# Mutating a minibinder against an Alistipes PfkB family kinase

The target is a PfkB family carbohydrate kinase from Alistipes, possibly just one domain of it. The site combines a largely hydrophobic helical surface with the exposed edge of a strand. Every structure and effect described here comes from computation, not measurement.

Target sequence: TDVVCFGSLAQRSAASHATVVRFLDGVIRRERRTLRVFDVNLRQDFFSREVLEESMARCNILKISDEEAPRVAGCLTGCPDADAGGLCRELLDRRENLEMVILTEGAEGSRVFTRNRISAYVIPRGNRVRPVDTVGAGDSFTAAFCAMLAAGHDIWPAQAFASKVAAFVCSCAGATPEYPAAAKTEFLEAL

Starting binder: SKEDDAELVDAFLETVKELYREVVEEEEESGEEPSSGDIFLTIMRILKSIGLIPERIKVVVLI

Modelled complex:
Amino acid sequence: TDVVCFGSLAQRSAASHATVVRFLDGVIRRERRTLRVFDVNLRQDFFSREVLEESMARCNILKISDEEAPRVAGCLTGCPDADAGGLCRELLDRRENLEMVILTEGAEGSRVFTRNRISAYVIPRGNRVRPVDTVGAGDSFTAAFCAMLAAGHDIWPAQAFASKVAAFVCSCAGATPEYPAAAKTEFLEAL
Amino acid sequence: SKEDDAELVDAFLETVKELYREVVEEEEESGEEPSSGDIFLTIMRILKSIGLIPERIKVVVLI
Repeated sequence: TDVVCFGSLAQRSAASHATVVRFLDGVIRRERRTLRVFDVNLRQDFFSREVLEESMARCNILKISDEEAPRVAGCLTGCPDADAGGLCRELLDRRENLEMVILTEGAEGSRVFTRNRISAYVIPRGNRVRPVDTVGAGDSFTAAFCAMLAAGHDIWPAQAFASKVAAFVCSCAGATPEYPAAAKTEFLEAL
Repeated sequence: SKEDDAELVDAFLETVKELYREVVEEEEESGEEPSSGDIFLTIMRILKSIGLIPERIKVVVLI
């Protein structure tokens, strides 16, 4: 296995949590170089401090959205008002297993934190998609980002490509108004 | 070069868009709605089919 992506929702029961942990421990023992991506992907009451901590102990790439950061911080530290970037740095500092933390910031772009640097991809203001949260934009970002890394590309090109793919999926998913063909093309390519 | 890579990535992006639209159209006709895991795997499948990532890359999604 070269890439494993997992989230909090799949661990909503004690049995499913145990199954996910057992699978990840097996991967870690066999292939340490596997990309193990924990996409937090919070829903209402389908997570706990235990699930977050045990998942974070078993991934090398962590993905959090700026919308999720307060809940993650509150759950782990009791301080939901913590700066999202500060949270990402703290998680990376405290956990030797983490190689990077991905912080998605919606229409503004994303930041990827590593031990050596922070890589920022900023979506130009005129090219930003209006804040319409759609199912799948985060998943498509994660898929495209991980694919680029698995193929050997560096972080910034992976961010740029993932942002463009996510923006496109967002334009296809919701109750999207019909666009003139030219406008659709410019909107998607400008990203 | 980086500029050549960027041009190639942009061309791949257009193909990804076309293939993804076909999946969405098929799902609308069938009445099925994609889940989070389905979208992740759909993107991965498309990226493999256009050669952006090697077919040998094995992906597991636990959602």

The 63-residue binder lays its first helix along the target's Phe161, Lys164 and Phe168, and its second across Asp139 to Ala147. Its closing strand pairs with the target's backbone from Asp2 to Gly7.

## 1. Positions 40 and 63

The first mutant has glutamate in place of Phe40 and methionine in place of Ile63, and it appears, as modeled, to impair binding. The binder's Phe40 rests on the target's Cys5, Asp139, Thr142 and Ala143, while its Ile63 only grazes Ala10. The mutant cannot be placed reliably. A carboxylate beside the target's Asp139 is a plausible cause, but the two mutations are not separated.

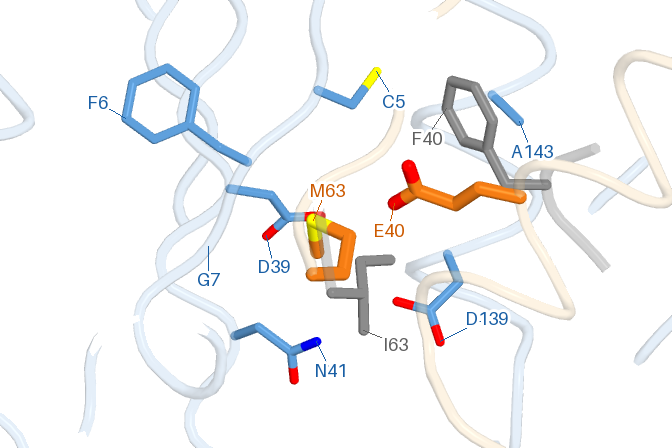
Glu40 and Met63 near the target's Cys5, Asp139 and Ala143, with old side chains gray, new ones orange and target residues blue. Each close-up shows one of several predicted models, with close polar atoms joined by dashes; the discussion ignores those that don't recur across predictions.

## 2. Position 40

The predicted outcome for leucine in place of Phe40, against the starting design, is a wash. In the second helix, leucine keeps the target's Asp139 and reaches Leu42, but gives up Cys5, Thr142 and Ala143. The ring seems dispensable if the replacement is hydrophobic. Phe40 stays.

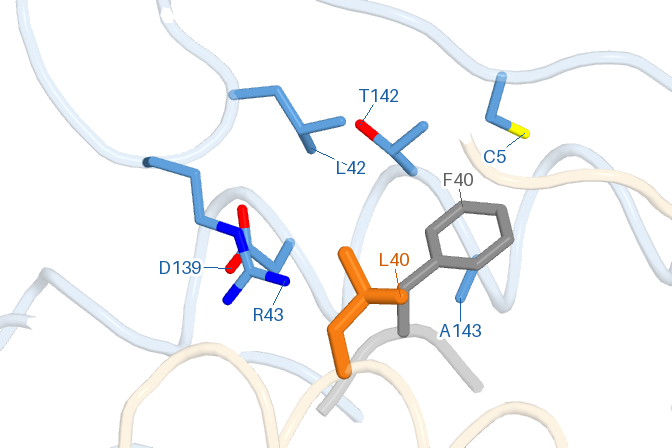
Leucine in place of Phe40, with the target's Cys5, Leu42, Asp139 and Ala143.

## 3. Position 10

Given leucine in place of Asp10, binding is expected to diminish. From the first helix, Asp10 forms a salt bridge with the target's Lys164. Leucine cannot pair with that charge, which may be why the mutant finds no dependable position on the target.

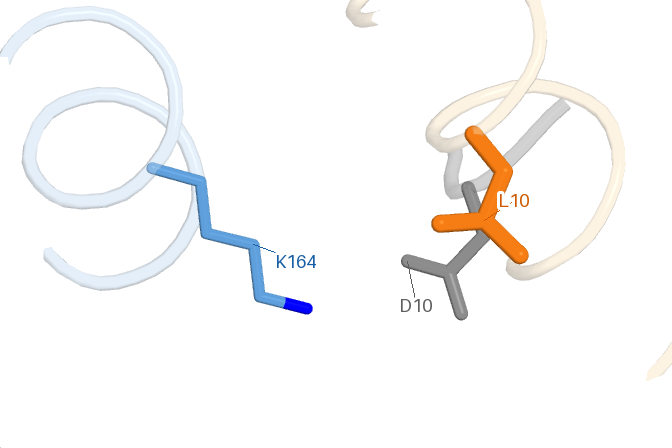
Leucine in place of Asp10, laid onto the earlier design's pose, with the target's Lys164.

## 4. Position 14

Aspartate in place of Glu14 appears to leave predicted binding unaffected. Neither acid makes a lasting contact with the target from this first-helix position, so shortening it probably matters little. Glu14 stays.

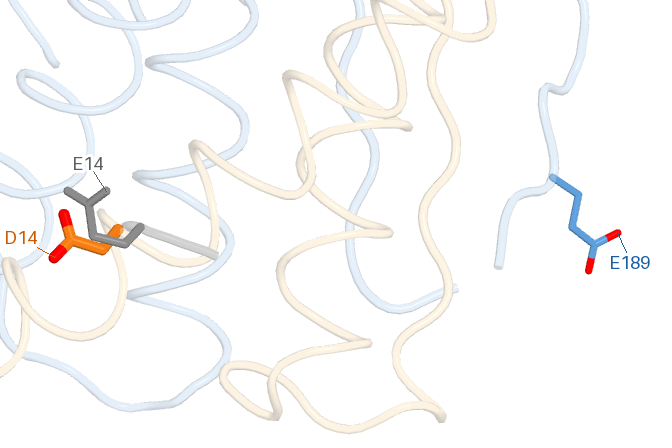
Aspartate in place of Glu14, with the target's Glu189.

## 5. Position 17

For leucine in place of Lys17, the computed outcome is a loss. Lys17 lies against the target's Phe168, and leucine might seem a natural partner for that ring. Yet no trustworthy arrangement of the complex emerges, and the contacts do not say why.

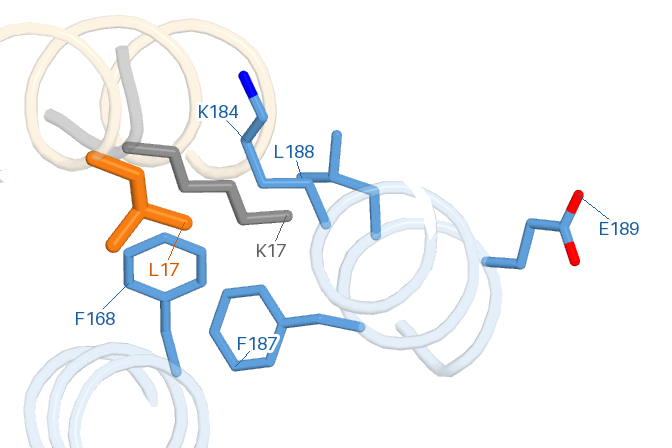
Leucine in place of Lys17, with the target's Phe168, Lys184 and Phe187.

## 6. Positions 13 and 63

Given phenylalanine in place of Leu13 and leucine in place of Ile63, expected binding is about unaltered. Position 13, in the first helix, moves from the target's Lys164 and Val165 to Phe168 and Tyr179. Leu63 settles on the target's Cys5 and Phe6. Meanwhile the binder's Arg21 leaves the target's Phe168, so gains and losses may cancel. Neither mutation is kept.

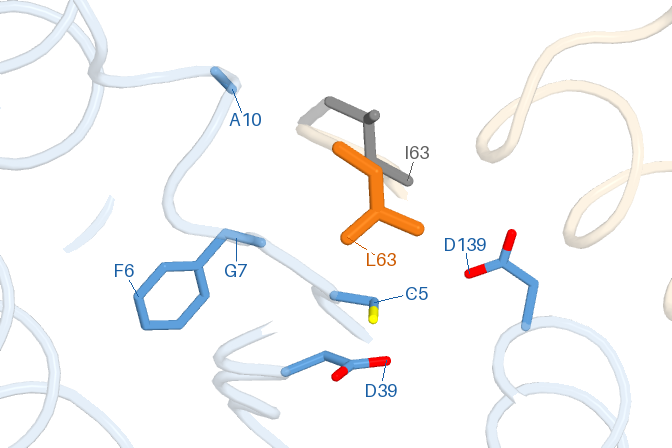
Leucine in place of Ile63, with the target's Cys5, Phe6 and Ala10.

## 7. Position 63

Modeled alone, leucine in place of Ile63 appears to make no real difference to binding. The terminal residue again exchanges a glancing touch on the target's Ala10 for Cys5 and Phe6. The two isomers seem interchangeable here, and the starting design remains the best so far.

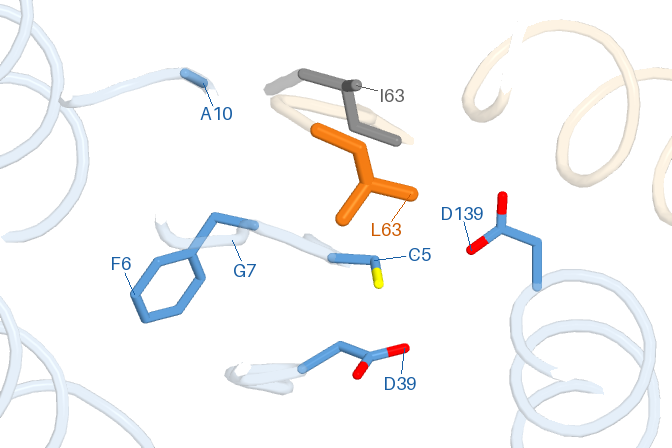
Leucine in place of Ile63 as a single mutation, with the target's Cys5, Phe6 and Ala10.

## 8. Position 62

The predicted result for tyrosine in place of Leu62 is a gain. This strand residue keeps its backbone hydrogen bonds to the target's Cys5 and Gly7 and stays against Phe6, Val20 and Phe23, while trading Val4 for Thr185. The larger ring probably fills this hydrophobic pocket more fully. Tyr62 is carried forward.

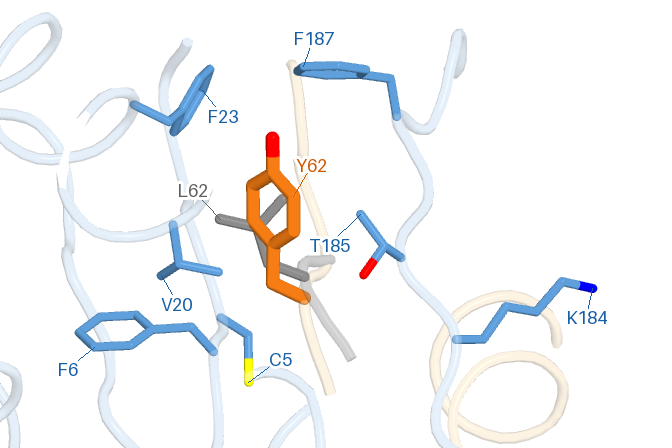
Tyrosine in place of Leu62, with the target's Phe6, Val20, Phe23 and Thr185.

## 9. Position 17

With arginine in place of Lys17, expected binding falls below that of the best design so far. Where lysine lies on the target's Phe168, arginine merely brushes Phe168 and Cys172. The binder shifts, and its Asp10 loses the salt bridge to the target's Lys164. Keeping the positive charge is apparently not enough.

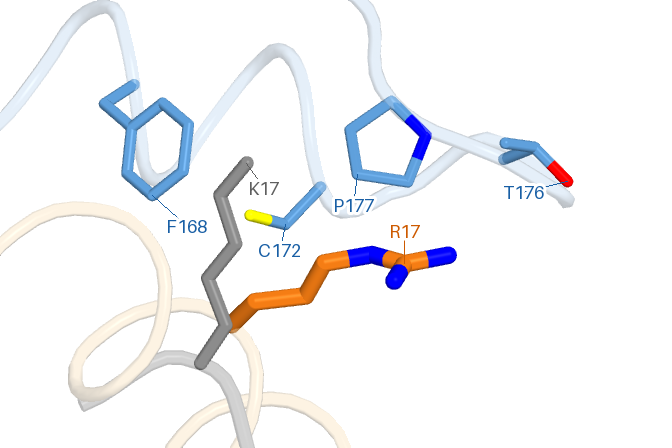
Arginine in place of Lys17, with the old binder laid onto the new pose, beside the target's Phe168 and Cys172.

## 10. Position 12

Tryptophan in place of Phe12 appears, in the prediction, to enhance binding. In the first helix, Phe12 touches the target's Phe161. The indole keeps that contact and extends to Met148 and His153, so broader coverage is the likely benefit. Trp12 joins Tyr62 in the best design so far.

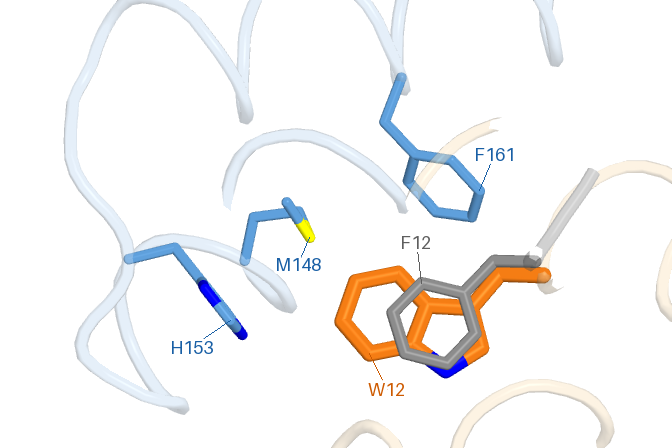
Tryptophan in place of Phe12, with the target's Met148, His153 and Phe161.

## 11. Position 63

The computed outcome for lysine in place of Ile63 is a loss. By now Ile63 sits on the target's Cys5 and Phe6, and lysine abandons both for a salt bridge with Asp139. Elsewhere, the binder's Asp38 loses its bridge to the target's Lys184. The new ion pair seemingly does not repay what is given up.

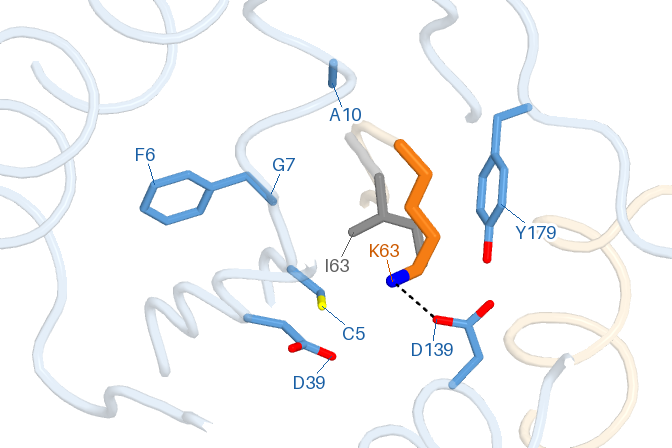
Lysine in place of Ile63, with the target's Cys5, Phe6 and Asp139.

## 12. Position 13

Given phenylalanine in place of Leu13, now on its own, binding is expected to improve. The ring retains leucine's contacts with the target's Lys164 and Val165 and adds Phe161 and Phe168, plausibly bridging the two aromatics. The binder's Val61 also gains backbone bonding to the target's Leu188. In mutant 6 the ring sat differently and brought no net gain, so its surroundings seem to matter. Phe13 is kept.

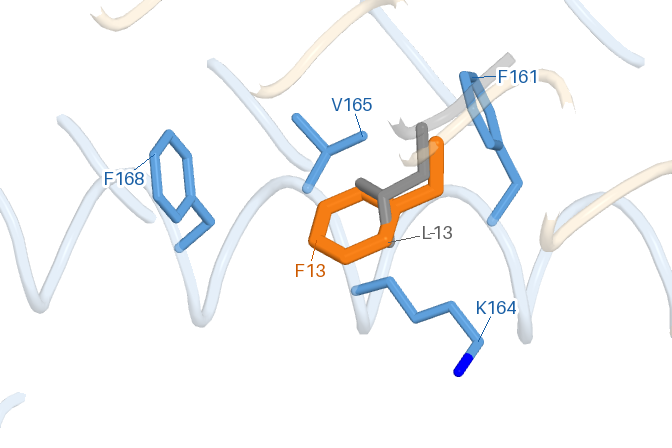
Phenylalanine in place of Leu13, with the target's Phe161, Lys164, Val165 and Phe168.

## 13. Positions 36 and 57

This mutant has glycine in place of Ser36 and lysine in place of Ile57, and it appears, as modeled, to weaken binding. Ser36, in the second helix, touches the target's Val135 and hydrogen-bonds to Asp139, whereas glycine hardly reaches either. Lys57, in the loop, stays against the target's Asp2 and adds a salt bridge, but the binder's Val61 loses its hold on the target's Leu188. Either mutation could be responsible.

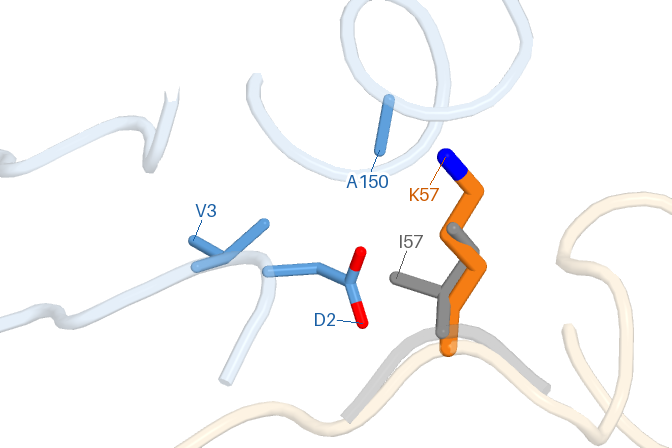
Lysine in place of Ile57, with the target's Asp2, Val3 and Ala150.

## 14. Position 13

For asparagine in place of Phe13, the predicted outcome is a large loss. The small polar side chain holds none of the ring's contacts with the target's Phe161, Lys164, Val165 and Phe168. The binder shifts, and its Asp5 comes away from the target's Trp156 and Pro157. This suggests that a hydrophobic residue at 13 anchors the first helix.

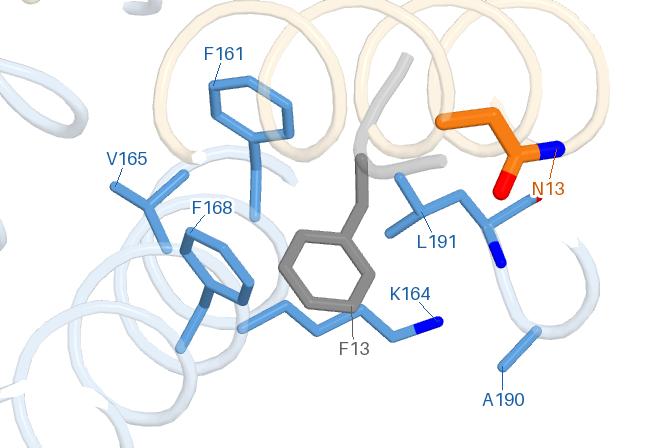
Asparagine in place of Phe13, with the target's Phe161, Lys164, Val165 and Phe168.

## 15. Positions 17 and 59

Given serine in place of Lys17 and lysine in place of Val59, expected binding improves on the best design so far. Serine still touches the target's Phe168. Val59 lies on the target's Val3 and Ala190, bonding to the latter's backbone. Lys59 instead bonds to the backbone of the target's Asp2 and Val3 and forms a salt bridge with Glu189.

The strand pairing slips by one residue, so the binder's Ile63 takes over the pocket that held Tyr62, and Tyr62 now hydrogen-bonds to the target's Asp139. Both mutations are kept, though neither can be credited alone.

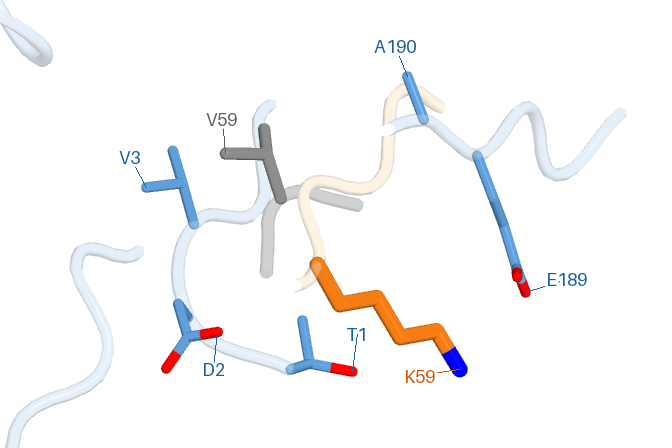
Lysine in place of Val59, with the target's Asp2, Val3 and Glu189.

## The best design

Mutant 15 is the best overall, carrying Trp12, Phe13, Ser17, Lys59 and Tyr62. Its interface is modeled with confidence, and its predicted binding is far better than the starting design's.

Final binder: SKEDDAELVDAWFETVSELYREVVEEEEESGEEPSSGDIFLTIMRILKSIGLIPERIKKVVYI

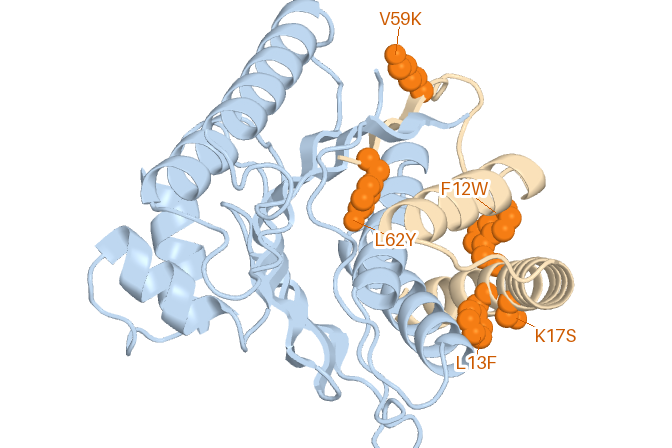
The final complex, with the target pale blue, the binder pale orange and side chains that differ from the start as orange spheres.

## What this target wants

On the binder's first helix, the predictions favor large aromatics at 12 and 13 against the target's Phe161 to Phe168, and an acid at 10 facing Lys164. On the second helix, they accept phenylalanine or leucine at 40. They also favor a strand that pairs with the target's backbone and puts a hydrophobic side chain into the pocket formed by Phe6, Val20 and Phe23. Tyrosine at binder position 62 helps before the strand slips, while lysine at 59 and serine at 17 are supported only together.

The predictions disfavor asparagine at binder position 13, leucine at 10, leucine or arginine at 17, and lysine at 63. Glu40 with Met63, and Gly36 with Lys57, are disfavored as pairs. A new salt bridge is no guarantee of better predicted binding, especially where it displaces hydrophobic contacts.